Mutating a minibinder against a clostridial MmcQ-like protein

The target was an MmcQ-like protein from Clostridia: MDLQKVRDYFLSKPGTVEDTPFRIPVPVFKVGDKMFGLINIHEPDKESINLKYPKDRIHDLRSVFAEIQPGYHMNKDNWNTVYLDGQLEEDFIFELIDISYDLVFKSLTKKKQKEISEMDI

The starting minibinder was: SELERRIREYERQLRYYMGQLLSLLAQVGGFVDEYHDAEDPNAAKGGKSEKDKRAMRKAKREMRKLEKKIRKIGYKWEKVERKHRKAVREAQ

The predicted pose of the binder on its target:
Amino acid sequence: MDLQKVRDYFLSKPGTVEDTPFRIPVPVFKVGDKMFGLINIHEPDKESINLKYPKDRIHDLRSVFAEIQPGYHMNKDNWNTVYLDGQLEEDFIFELIDISYDLVFKSLTKKKQKEISEMDI
Amino acid sequence: SELERRIREYERQLRYYMGQLLSLLAQVGGFVDEYHDAEDPNAAKGGKSEKDKRAMRKAKREMRKLEKKIRKIGYKWEKVERKHRKAVREAQ
Repeated sequence: MDLQKVRDYFLSKPGTVEDTPFRIPVPVFKVGDKMFGLINIHEPDKESINLKYPKDRIHDLRSVFAEIQPGYHMNKDNWNTVYLDGQLEEDFIFELIDISYDLVFKSLTKKKQKEISEMDI
Repeated sequence: SELERRIREYERQLRYYMGQLLSLLAQVGGFVDEYHDAEDPNAAKGGKSEKDKRAMRKAKREMRKLEKKIRKIGYKWEKVERKHRKAVREAQ
């Protein structure tokens, strides 16, 4: 999987800001100052992303896809680590990014949601 | 070789510090969420407004504590990363 394509897809989501907090080499993607994704680049042959997923369906997702595991060093109840070196299709990985983005976007205040939607114009 | 052993040791240290940094980033994200939830304009007013203000102050305090830890561990990570780069160049 091409990490640059994944990074570009994160950044394509409306109002997304990339941050490397405190010079840590972990790109973090935020909407409305809330984190919805990050890219793990510290092991070149084991690249992965961390994404939010609905708590009530997260176990089902993990049971179907070996590449999707409980979030590494994150709240395992609503975060996954998605490995990019397996057989997951690119469009499916983008769908997982969309799901994480939508969860976080919907958790923002209505004011913030409107502001972000107006930026995208 | 001794150089190869040092490279493996540095890589182990880099993974260790990165794990700590990821854990701290996740905790910051949680307090950022708490802060914005308390800021929600749909929150009840009056007595609950003071409760919301206390929650926001607590989340800010916890975020400051976490930021200090992240800076300390980030500095340690950077030092090892520089040593690792130097050792890898020497091994070439």

All structures and outcomes here were predicted by computer, and none was measured in an experiment.

The first candidate carried L22Y+S23I in the binder's first helix, where Leu22 lay against the target's Leu38 and Tyr72, and Ser23 against its His73. It scored below the starting design, which remained the parent, the best design so far. The model could not place it reliably, perhaps because one or both larger side chains crowded the interface.

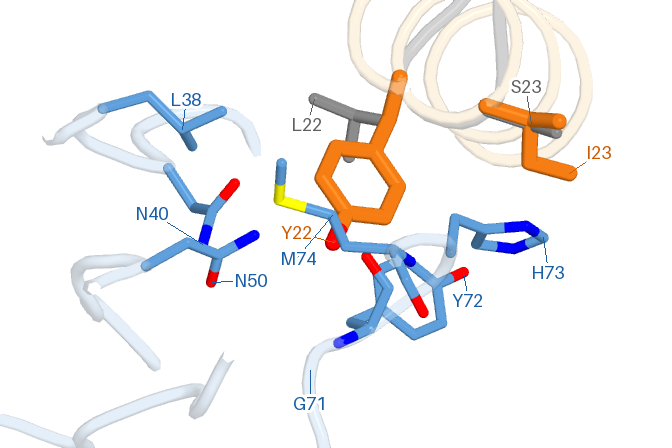
L22Y+S23I laid onto the parent's pose, with old side chains gray, new ones orange and target residues, including Leu38, Tyr72 and His73, blue. Throughout, dashed lines are the polar contacts of just the one model drawn; the discussion ignores those that don't recur across predictions.

E78R reversed a charge on the binder's second helix, where Glu78 had no consistent partner. Predicted affinity was about the same, and the parent was kept. The arginine only grazed the target's Phe22 and Arg23, apparently too little to matter.

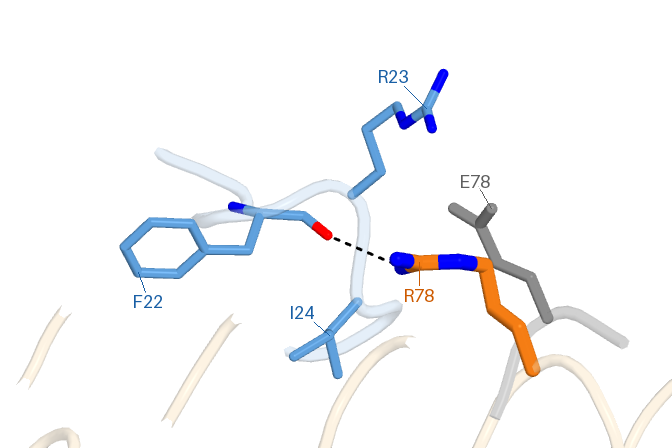
E78R beside target Phe22, Arg23 and Ile24.

L22F+V32F replaced the binder's Leu22, which met target Leu38 and Tyr72, and its Val32, which brushed target Asp33. Predicted binding was weaker, with no dependable arrangement of the two chains. Both aromatic replacements of Leu22 had now fared poorly, suggesting a site better shaped for leucine, although neither was tested alone.

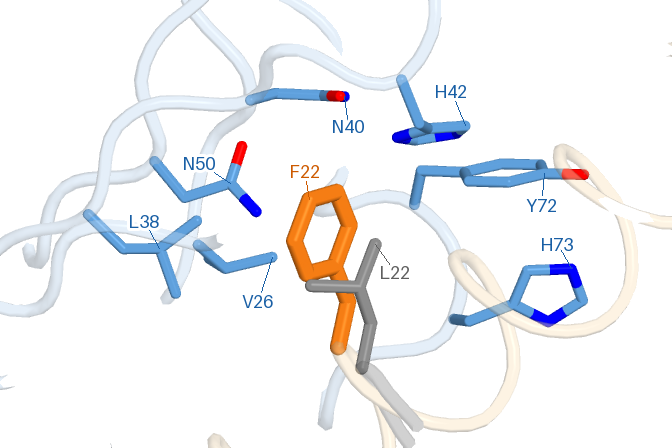
L22F among target Val26, Leu38 and Tyr72.

L25Y+A26E altered the binder's Leu25, which rested on target Pro21, and Ala26, which rested on target Met74. This candidate scored below the parent, and its placement was uncertain. Burying a hydroxyl or a charge against nonpolar side chains costs favorable interactions with water, so either mutation could have been responsible.

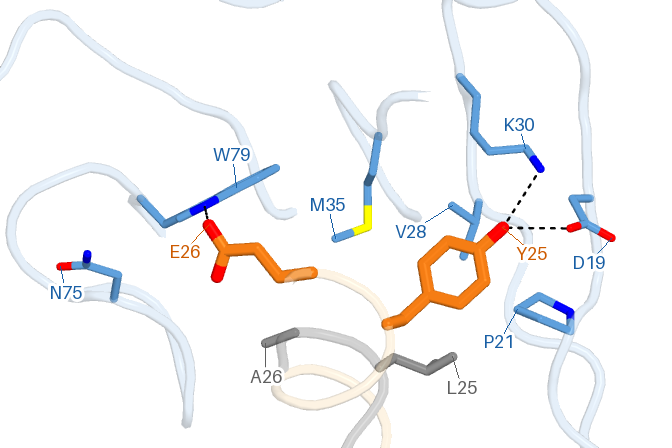
L25Y+A26E near target Pro21, Met35 and Trp79.

H36I+W77Y involved both binder helices. His36 had touched the target's Asp33 and Lys34 and hydrogen-bonded to its Lys112, while Trp77 had covered target Pro25. Predicted affinity was lower, and no clear binding mode emerged. The smaller tyrosine ring may have covered the proline less well, but the two mutations were not separated.

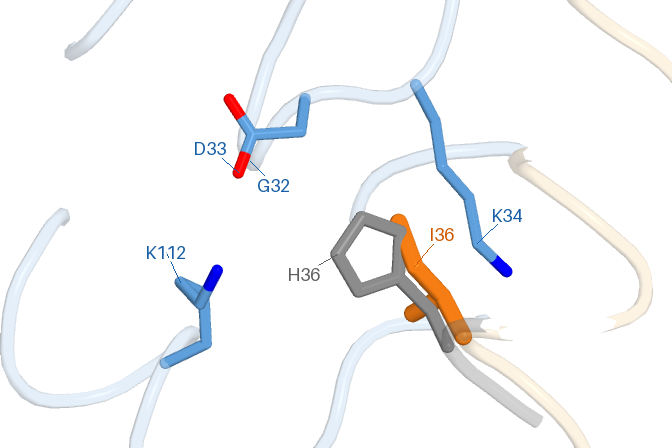
H36I with target Asp33, Lys34 and Lys112.

A44K+A55E put charges in place of two binder alanines, neither in regular contact with the target. The pair scored below the parent and could not be positioned with confidence. The contacts offered no explanation.

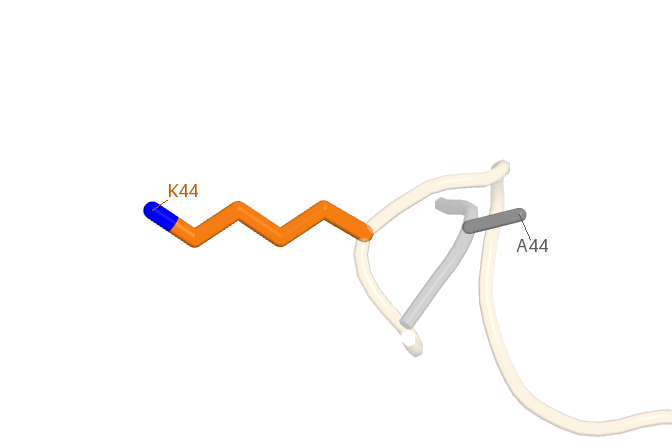
A44K, with no target residue close enough to draw.

V28W enlarged the binder's Val28, a first-helix residue with no stable hold on the target. Predicted binding was stronger, and this candidate became the parent. The tryptophan lay against the target's Pro21 and Phe22. Its broad ring probably bridged a gap that valine could not, reaching a loop whose proline and phenylalanine rings both suited an aromatic partner.

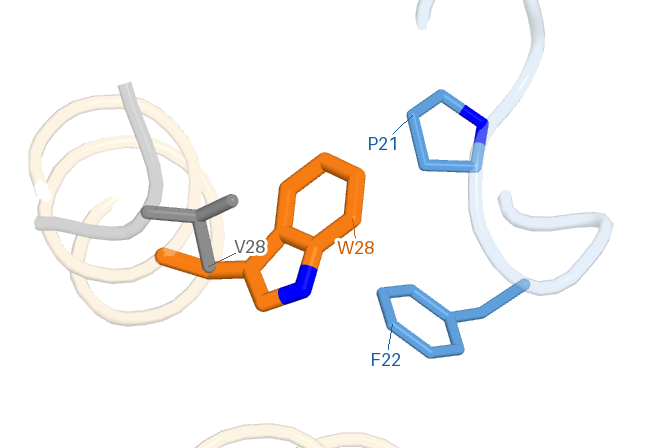
V28W beside target Pro21 and Phe22.

R15H+W28D exchanged that tryptophan along with the binder's Arg15, which leaned on target Glu43. Predicted affinity was far lower, and the model found no convincing fit. Aspartate presumably gave up the nonpolar contact with the loop, while histidine, shorter than arginine and mostly uncharged, may have been a poorer neighbor for the glutamate.

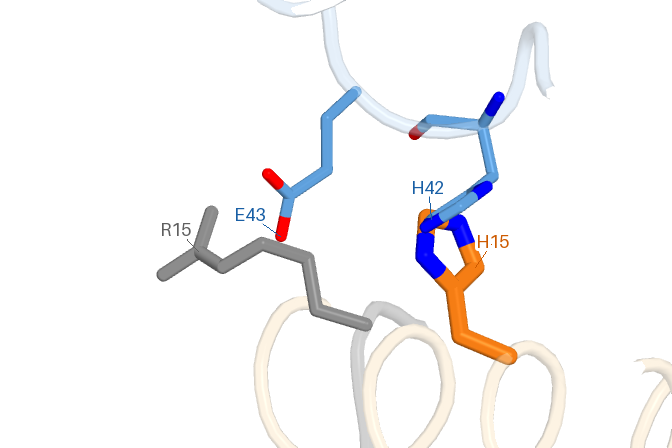
R15H laid onto the parent's pose near target His42 and Glu43.

In L21Q+D37L, the binder residues replaced were Leu21, which touched target Ile24, and Asp37, which formed a salt bridge with target Lys34. The candidate scored below the parent, with its position unresolved. Either mismatch could account for this: a polar amide at a hydrophobic contact, or a hydrocarbon where opposite charges had paired.

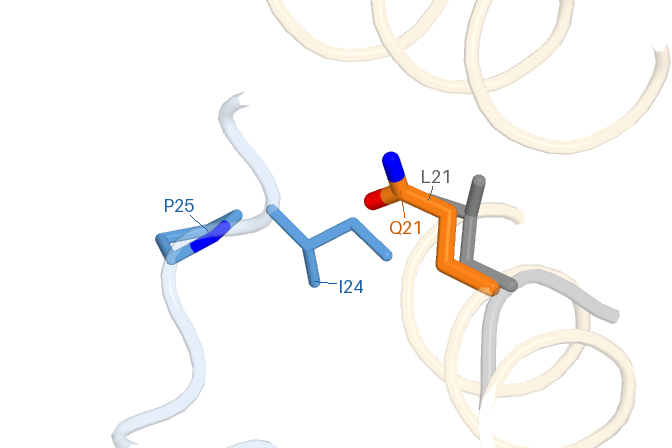
L21Q next to target Ile24 and Pro25.

L21F+H36R changed the same leucine, next to target Ile24, together with the binder's His36, which in this parent rested on target Asp33. Predicted binding was essentially unchanged, so neither mutation was kept. Phe21 reached the target's Phe22, Ile24 and Val26, and Arg36 made a salt bridge with target Asp33, but the binder's Trp28 lost its contact with target Pro21. The gains and the loss may have canceled out.

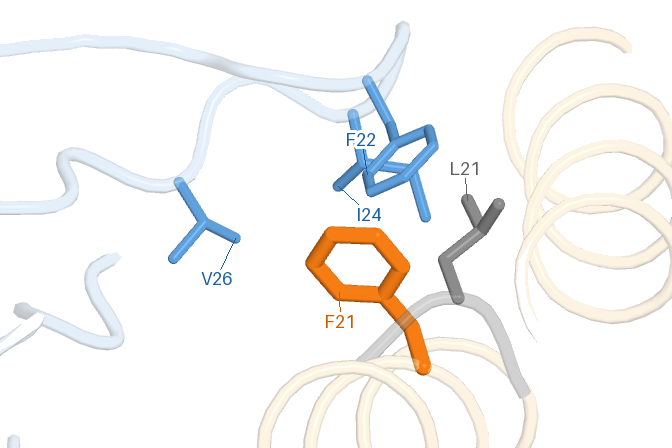
L21F among target Phe22, Ile24 and Val26.

R15H+E67F replaced the binder's Arg15, adjoining target Glu43, and Glu67, which lay along target Phe22. Predicted affinity came out lower, and the modelled complex was unreliable. R15H had now appeared in two unfavorable pairs, which hinted that arginine was useful there without establishing it.

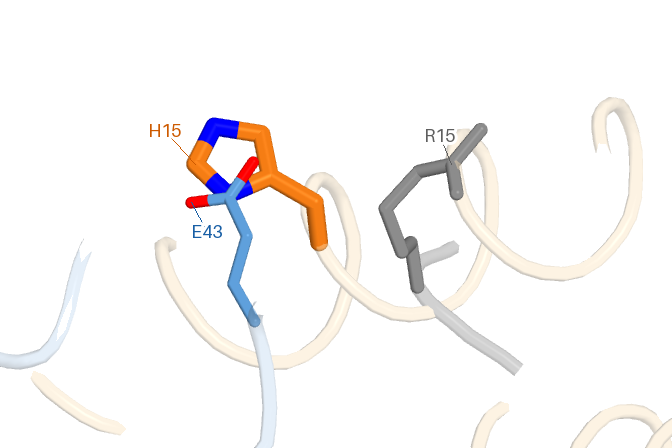
R15H beside target Glu43.

D33K reversed the charge of the binder's own Asp33, which sat against target Lys34. This single mutation scored far below the parent and left no trustworthy pose. Repulsion was the likely cause, since the new lysine would face target Lys34 and lie near target Lys52, the aspartate's salt-bridge partner in the starting design.

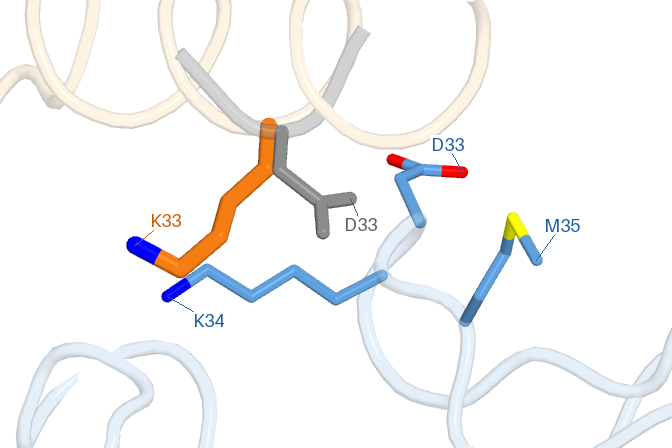
D33K laid onto the parent's pose near target Asp33, Lys34 and Met35.

S23Q lengthened the binder's Ser23, which by then only skimmed target His73. The candidate scored about level with the parent and was set aside. Glutamine found no lasting partner, and so seemed to trade away only a marginal contact.

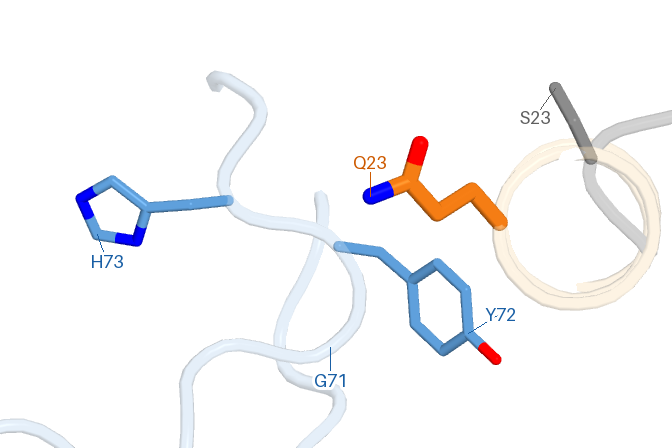
S23Q near target Gly71, Tyr72 and His73.

A26F+D40E enlarged two lightly engaged binder residues: Ala26, now just in reach of target His73, and Asp40, which grazed target Thr109. Predicted binding was far stronger, and both mutations joined V28W in the parent. Phe26 nestled against the target's Met35, Leu38, Asn50 and Trp79, whereas Glu40 still only grazed the threonine. The binder's Trp28 lost its contact with target Pro21. The phenyl ring plausibly filled a largely hydrophobic site on the target's strands, which would also fit the earlier result with glutamate at position 26, though a contribution from D40E could not be excluded.

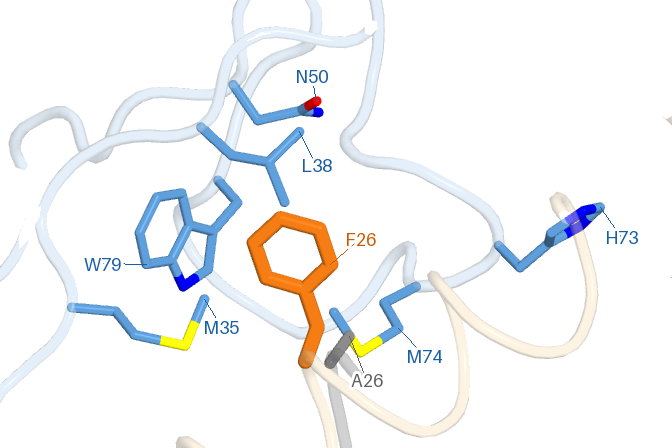
A26F among target Met35, Leu38, Asn50 and Trp79.

G29S+G74L replaced a glycine in each binder helix. Gly29 lightly touched target Met35, and Gly74 had no persistent contact. Predicted affinity was higher, and the pair was carried forward. Ser29 kept the same light touch, while Leu74 brushed the target's loop from Phe22 to Pro25. Such faint contacts explained little, but glycine tends to destabilize helices, so either replacement may have steadied the binder.

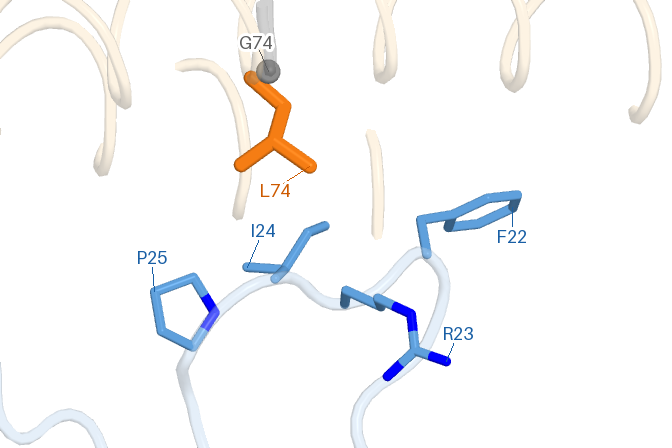
G74L beside target Phe22, Arg23, Ile24 and Pro25.

H36I+P41A changed the binder's His36, still resting on target Asp33, and Pro41, which had no regular target partner. The candidate scored above the parent and replaced it. Ile36 lay against both Asp33 and Lys34 of the target, Ala41 gained no contact, and the binder's Leu25 lost one with target Ile24. Isoleucine may have fitted the lysine's hydrocarbon stem, or removing proline may have relaxed the helix. H36I had scored below an earlier parent when paired with W77Y, so a pair's result was no verdict on each member.

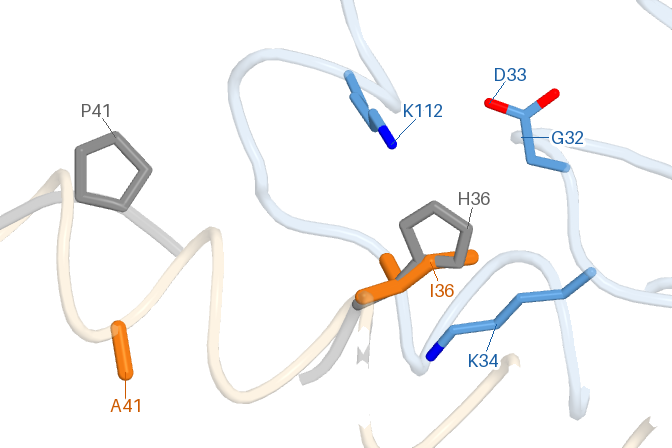
H36I+P41A with target Gly32, Asp33, Lys34 and Lys112.

That candidate was the best overall. Carrying A26F+V28W+G29S+H36I+D40E+P41A+G74L, it scored far above the starting design and had a confidently predicted interface.

Its sequence was: SELERRIREYERQLRYYMGQLLSLLFQWSGFVDEYIDAEEANAAKGGKSEKDKRAMRKAKREMRKLEKKIRKILYKWEKVERKHRKAVREAQ

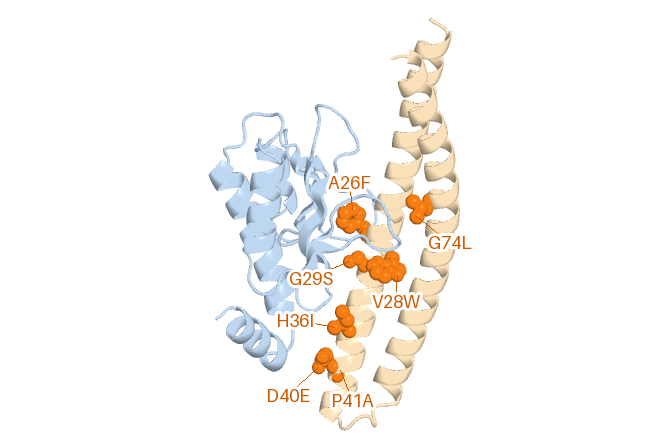
The whole final complex, with the target pale blue, the binder pale orange and side chains that differ from the start as orange spheres.

Overall, the predictions favored a binder whose first helix presented large nonpolar side chains at two sites. Phe26 met the target's Met35, Asn50, Tyr72 and Trp79 in the final complex, with Leu22 nearby on target Val26 and Tyr72. Trp28 and Leu25 covered the target's Pro21 and Phe22. The binder's Met18, along with Glu67, Ile70 and Trp77 from the second helix, extended that coverage along the loop to target Pro25.

Toward the target's lysines, the predictions favored acidic side chains: binder Asp33, Asp37 and Glu40 paired with target Lys52, Lys34 and Lys112, respectively. They also favored isoleucine at binder position 36 together with alanine at 41, and serine and leucine in place of the glycines at 29 and 74. The clearest thing to avoid was a positive charge at binder position 33. With less certainty, because the mutations came in pairs, they disfavored aromatic rings at 22, acids at 26 or 28, glutamine at 21, and the loss of the binder's Arg15, Asp37 or Trp77.